The target was a DUF2087 domain-containing protein from Shouchella.

Target sequence: MKIGQLEKENIIRHFIGKDGRLKTIPAKFKKKLILLEHMLTGLEENIVYEEREINAHIQSFHDDFATIRRAWVETGFMERKEGRYTLVSPAKRPAFFNETN

Starting minibinder: QNYFNEEQDRRDNQYLLRAGIRILREGGISTERLEAEAKDPGDLLIHLFAAARKNPKPAAEFMAALAKV

Here is the predicted structure of the unmutated complex.
């Protein structure tokens, strides 16, 4: 059993409300990474997104989209090139929870 | 394990800060500028992580540190 997967599920259940929205951004770095990864749900590989599309996607989870969008690029979940965004392939993302899933 | 203990969360972040600095320095990457320019410890952690990701060995070591907390 993958301990990281259970931890992810517990963190998501705690910080994501029944409406799918992030209640607060956790201070602990590991929890923050888990939630950043979770909020990628619904984005697809091999699509080039405009910034406003990324903003709208984040707004379904959290109002402060600029903070989340910046954090995604800095932590390696997304790449930004000439004002456009692409999802980093799971194999190249931060692999902290047995990403062999 | 208690996933929602604020005191433990602070200690885990402190562990990661020390580990991230050590990991980068042992990999030949200076941390002095990152430490001086960071707005707060959380900001520093993001920058340490971002710098570690650029190299295979520091990246793997930082991921191992994350697994411990």
């Amino acid at each position: 059993m993958k301990i990281g997967q259970l931890e992810k599920e517990n963190i998501i259940r705690h910080f994501i409300g029944k409406d799918g929205r992030l209640k607060t951004i956790p201070a602990k770095f590991k929890k923050k990474l888990i939630l950043l990864e979770h909020m990628l749900t619904g984005l697809e590989e091999n699509i080039v997104y405009e910034e406003r599309e990324i903003n709208a996607h984040i707004q379904s989870f959290h109002d402060d989209f600029a903070t989340i969008r910046r954090a995604w690029v800095e932590t390696g979940f997304m790449e930004r090139k000439e004002g456009r965004y692409t999802l980093v392939s799971p194999a190249k993302r931060p692999a902290f929870f047995n990403e062999t899933n | 394990q208690n996933y929602f203990n604020e005191e433990q969360d602070r200690r885990d972040n402190q562990y990661l800060l020390r580990a991230g600095i050590r990991i980068l320095r042992e990999g030949g990457i200076s941390t002095e500028r990152l430490e001086a320019e960071a707005k707060d410890p959380g900001d520093l952690l993001i920058h340490l992580f971002a710098a570690a990701r650029k190299n295979p060995k520091p990246a793997a070591e930082f991921m191992a540190a994350l697994a411990k907390v």

Every structure and binding outcome here is a computed prediction, with no measured affinity behind it.

The first variant, Y3D/N13D/K57E, was about as good a predicted binder as the starting design, which remained the incumbent. On the binder's first helix, N13 had hydrogen-bonded to the backbone of target A27 and F29. Aspartate, similar in shape but lacking the amide's hydrogen donor, kept only the F29 bond. D3 gave up the tyrosine's packing against target E7 and N10, while position 57 stayed out of the interface.

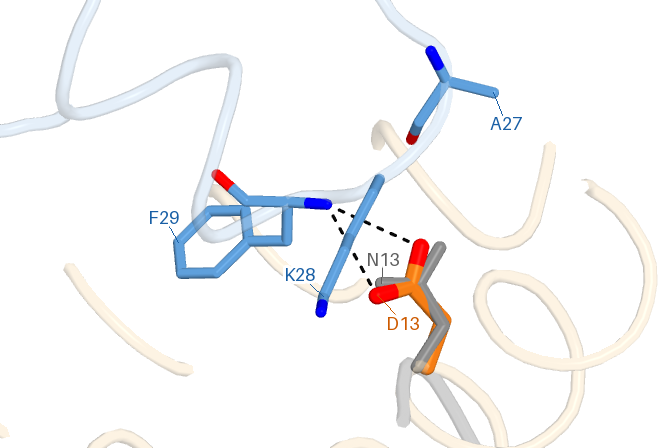
N13D beside target A27, K28 and F29, with the old side chain gray, the new one orange and target residues blue. Dashes in these pictures mark polar contacts in a single prediction; the text follows the consensus of the predictions, so the two can differ.

Y3N/D9W was a far poorer predicted binder. Tryptophan still lay against target K28 but could not replace the salt bridge from binder D9 to target K31, and N3 found no lasting partner. The binder shifted, pulling its F4 off target H14 and loosening the hold of its N13. Removing an acid beside these lysines was a plausible cause.

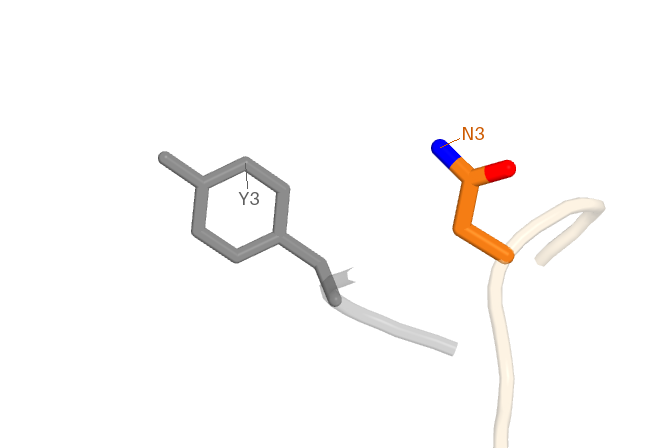
Y3N, with the old binder overlaid on the new pose and no target residue near enough to draw.

D9S/I46V/F49D also gave a much poorer predicted binder, one that could not be placed reliably on the target. In the incumbent's third helix, I46 and F49 both touched target F29, and F49 also reached L33, T75 and P94. A charge in that largely hydrophobic patch was probably costly, though the variant also removed the acid at position 9.

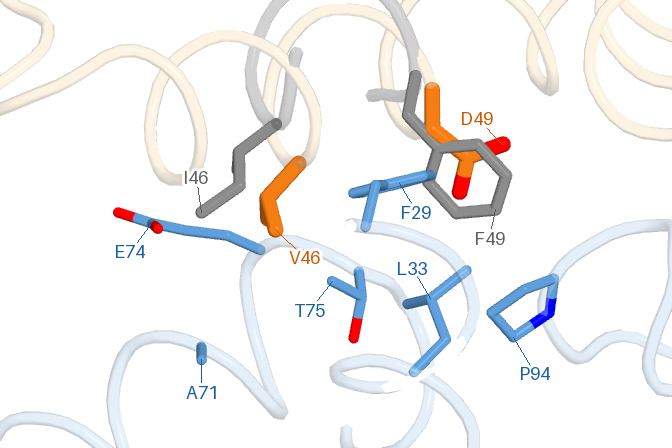
I46V and F49D with target F29, L33, E74, T75 and P94.

With Y3R/V69E, the design became a poorer predicted binder. R3 kept none of the tyrosine's contacts, and E69, at the binder's tail, stayed against target K28 but lost the backbone hydrogen bond to K30. Neither new charge earned a salt bridge in return.

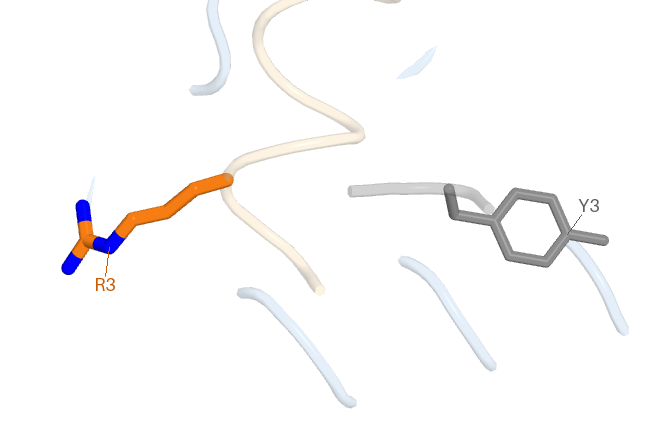
Y3R, with the old binder superimposed on the new pose and no target residue within drawing range.

F4L/D9N/I46P came out a far poorer predicted binder, with no dependable binding arrangement. It replaced the ring resting on target I11 and H14, neutralized the partner of target K31, and put proline in the third helix. Proline cannot donate a helical backbone hydrogen bond, so it may have distorted the segment facing target F29.

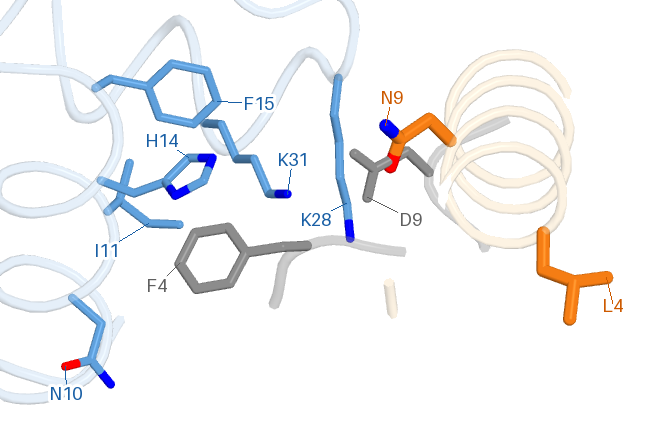
D9N and F4L with target I11, H14, K28 and K31.

Y3L/I46F/V69D was a comparable predicted binder and was not kept. F46 retained contact with target F29 and traded E74 for K32, L36 and T75, suggesting room for a larger hydrophobic group. L3 settled against target H14, and D69 formed a salt bridge with target K28. Why these additions brought no gain was unclear.

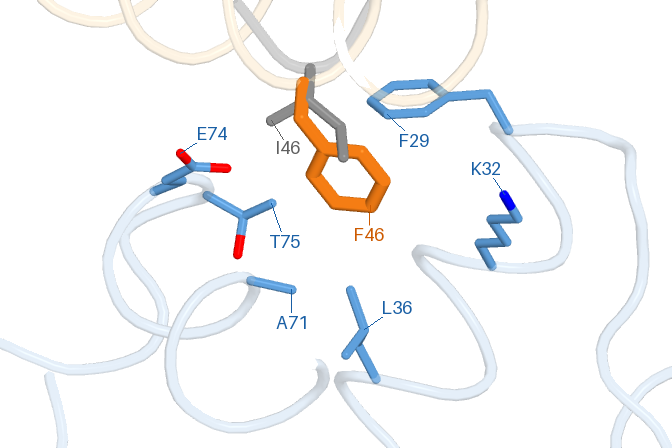
I46F among target F29, K32, L36, E74 and T75.

D12E/F49Y/V69Q made a poorer predicted binder. E12 preserved the salt bridge to target K28 but not the packing, Y49 lost target L33, and Q69 only grazed K28, without the backbone bond to K30. Binder M63 also came away from target P94. The tyrosine hydroxyl may have suited the greasy patch badly, but its effect could not be separated from the others.

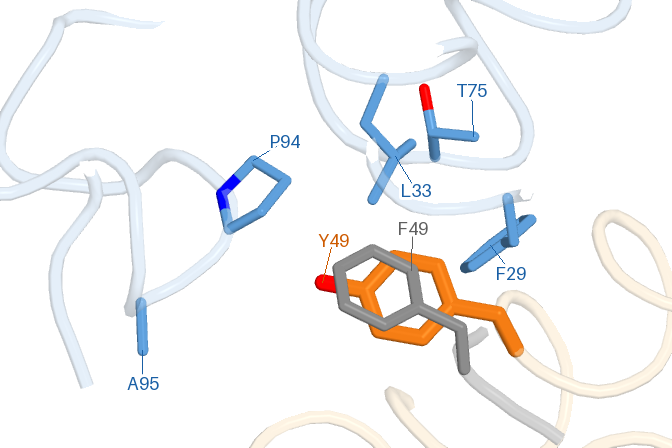
F49Y with target F29, L33, T75 and P94.

D9E/D12E/V69W was a far poorer predicted binder. Both lengthened acids kept their salt bridges, to target K31 and K28 respectively, and the backbone of W69 bonded to K28 instead of K30. However, binder Y3, F4 and N13 each lost contact with part of the target. Conserving charge was apparently not enough: the longer acids or the bulky tail may have unseated the first helix.

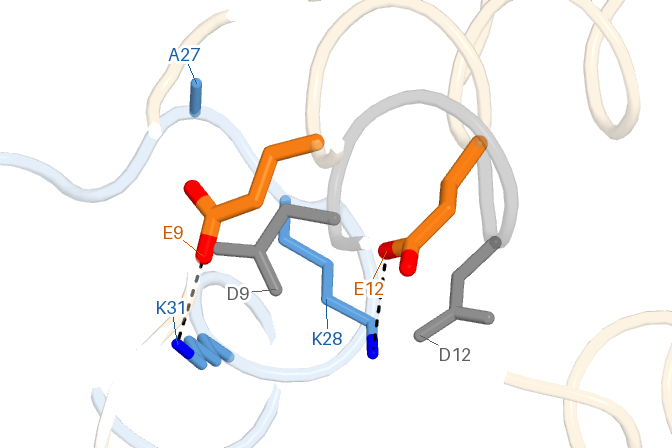
D9E and D12E beside target A27, K28 and K31.

Y3N/F4T/A67Y was neither a better nor a poorer predicted binder, so the incumbent stood. Positions 3 and 4 let go of the target, while Y67, on the fourth helix, lay against target K2 and F96 and bonded to the F96 backbone. Either the gain offset the loss, or those N-terminal rings mattered little. Tolerance of Y3N here pointed toward D9W as the trouble in Y3N/D9W.

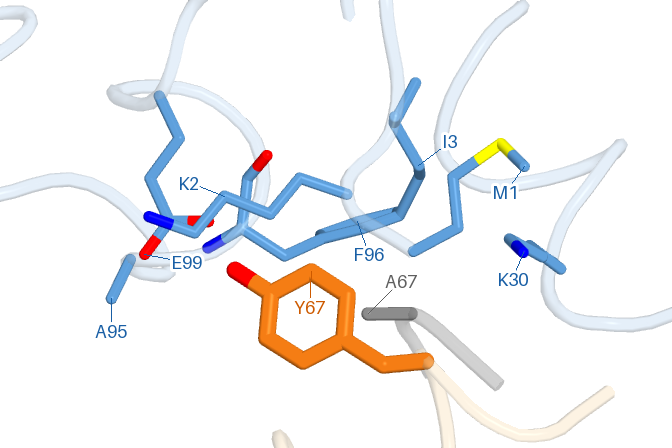
A67Y with target K2, K30 and F96.

Y3V/N13H/L16I yielded a far poorer predicted binder whose position on the target was uncertain. N13 had bonded to the target backbone at A27 and F29, and L16 had leaned on F29. A histidine ring and a side chain branched close to the backbone could each have spoiled that fit.

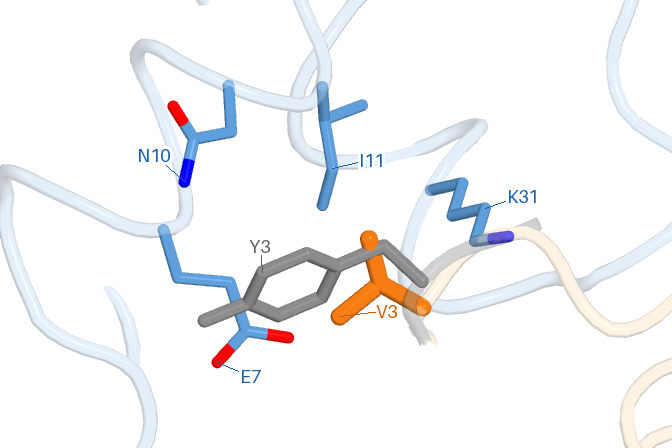
Y3V near target E7, N10, I11 and K31.

D12Y/I46R, too, was a much poorer predicted binder and lacked a credible docked structure. Tyrosine removed the charge that paired with target K28. Arginine might in principle have reached target E74, but it also placed a charge where isoleucine had covered the F29 ring, a likely mismatch.

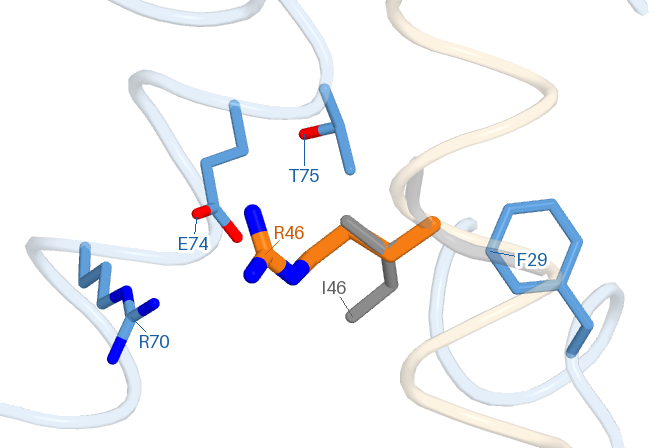
I46R overlaid on the earlier design's pose, with target F29, R70, E74 and T75.

Y3V/N13W was a far poorer predicted binder, again without a trustworthy placement. Position 3 had accepted several replacements, so suspicion fell on the tryptophan. It was probably too large for a site where a short polar side chain had approached the target's backbone.

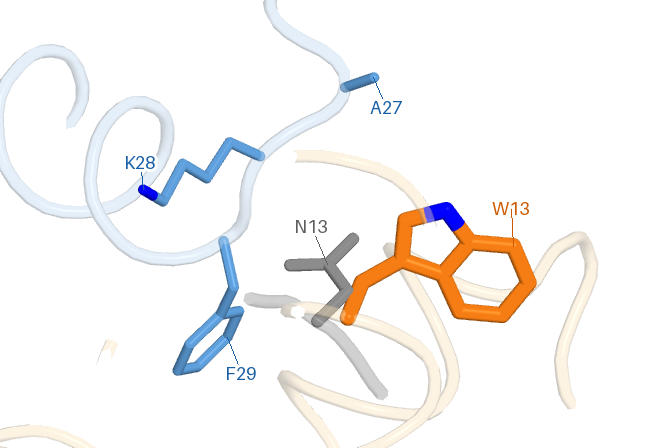
N13W with target A27, K28 and F29.

D43A/A50G produced a better predicted binder and became the incumbent, carrying both third-helix mutations forward. Position 43 had no persistent target contact before or after. G50 largely gave up alanine's contact with target E74, and binder H47 now packed against that glutamate. Removing the methyl group may have let the helix settle differently, though neither mutation was tested alone.

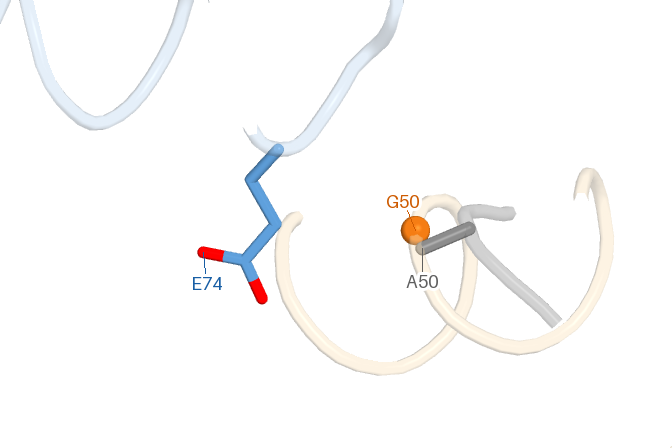
A50G beside target E74.

Against this new incumbent, D12Y/N13W/R53T was a far poorer predicted binder, and no convincing complex emerged. Besides repeating bulky replacements near target K28, it shortened R53, which had bonded to the backbone of target V73 and E74 and rested on T75 and G76. Threonine presumably could not span that distance.

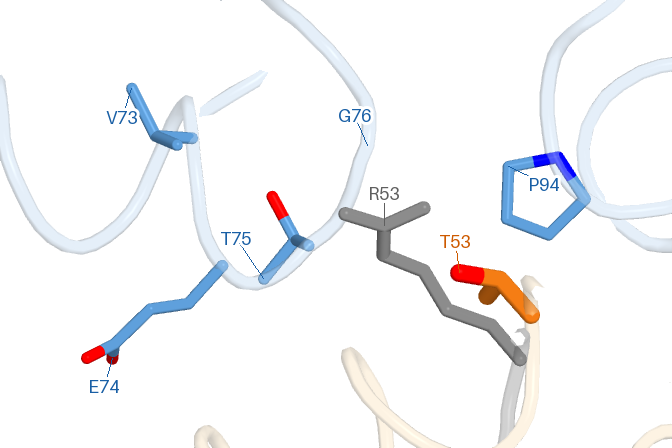
R53T with target V73, E74, T75 and G76.

N13E/H47R/F62Q likewise proved a much poorer predicted binder, leaving its binding mode unresolved. Each original residue had a job: N13 bonded to the target backbone, H47 to target E74, and F62 lay on target F29. Longer side chains at the hydrogen-bonding sites, or a polar one beside the ring, could have been responsible.

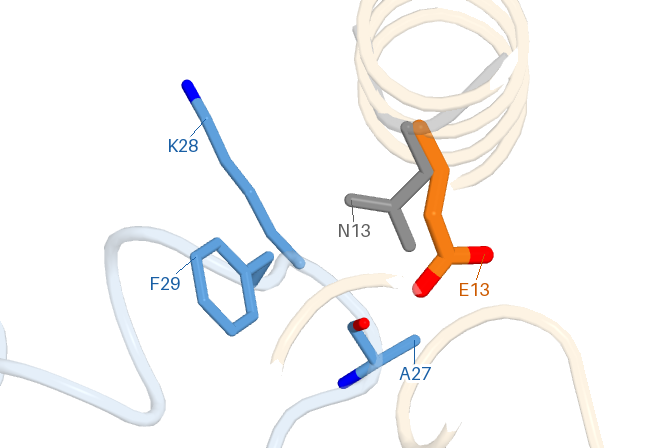
N13E superimposed on the earlier design's pose, with target A27, K28 and F29.

F62Y/V69A was a poorer predicted binder. Y62, on the fourth helix, only brushed target F29, whereas phenylalanine had packed against it. A69 gained a backbone hydrogen bond to target K28 where valine had made only light contact, so weaker packing around F29 seemed the likelier explanation.

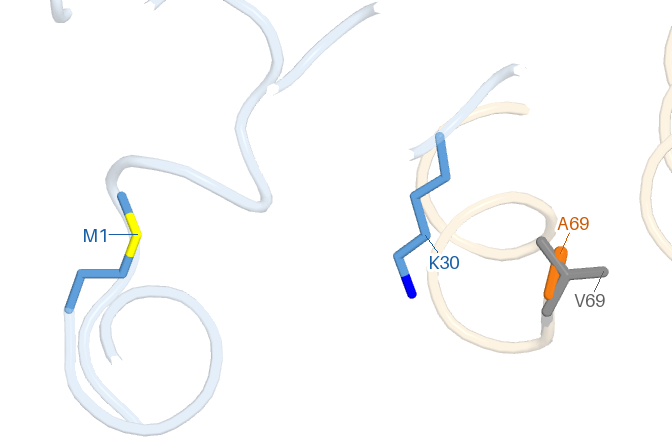
V69A with target M1 and K30.

N13D/E26D/L66M was a better predicted binder and took over as incumbent. On the fourth helix, M66 kept target F29, exchanged K30 and L33 for M1 and F96, and formed a backbone-to-backbone hydrogen bond with M1. D13 lay against target K28 and bonded to the F29 backbone, while position 26 remained outside the interface. The binder shifted: its E6 gained salt bridges to target K28 and K31, but its D12 left K28, its F49 left F29, and its D9 approached the like-charged target E7. Flexible methionine and an added acid near the lysines may have favored this arrangement, but no single mutation could be credited.

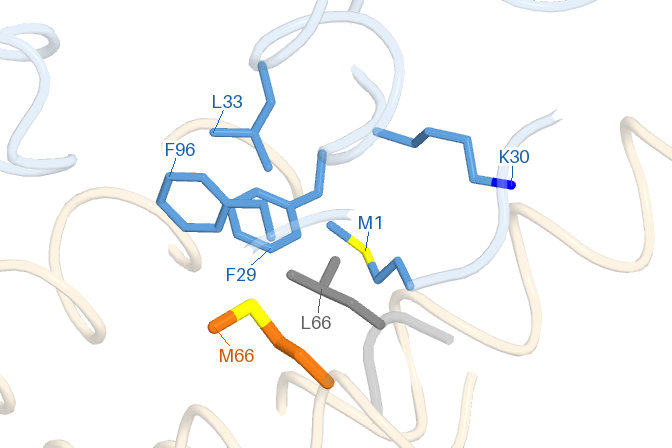
L66M among target M1, F29, K30, L33 and F96.

That design was the best overall, a far better predicted binder than the start, and carried N13D/E26D/D43A/A50G/L66M.

Final sequence: QNYFNEEQDRRDDQYLLRAGIRILRDGGISTERLEAEAKDPGALLIHLFGAARKNPKPAAEFMAAMAKV

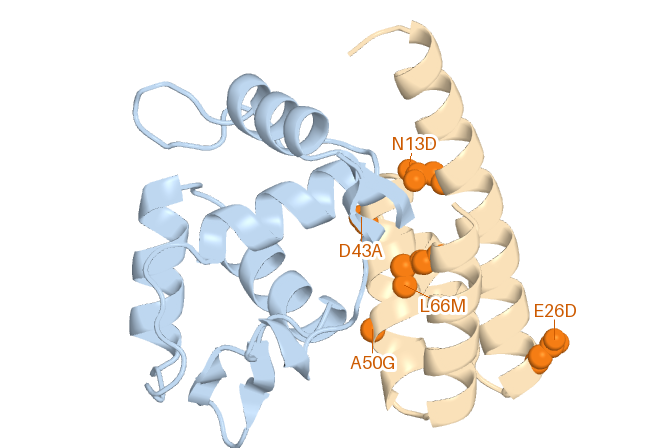
The final complex, with the target pale blue, the binder pale orange and side chains that differ from the start as orange spheres.

The predictions favored a binder that covered the target's hydrophobic surface with nonpolar side chains. Binder L16, L45, I46 and M66 surrounded target F29, while F49 and M63 covered the stretch from target P94 to F96. Phenylalanine was tolerated at binder position 46, but variants with charge or proline there, or more polar residues at 49 or 62, were poorer predicted binders.

Beside that patch, the models favored acids facing the target's lysines: binder E6, D9 and D40 paired with the cluster of K28, K30, K31 and K32. Position 13 did best with a short polar residue, asparagine or aspartate, able to bond to the F29 backbone. Along the target's helix, binder E37 paired with R70, H47 bonded to E74, and the long R53 reached the V73 backbone, with glycine accommodated at binder position 50. The rings at binder positions 3 and 4 appeared replaceable.

The predictions argued against enlarging position 13 or replacing D9 or D12, even with glutamate, although D12 no longer touched the target in the final pose. Because every variant combined mutations, these preferences are inferences from recurring patterns.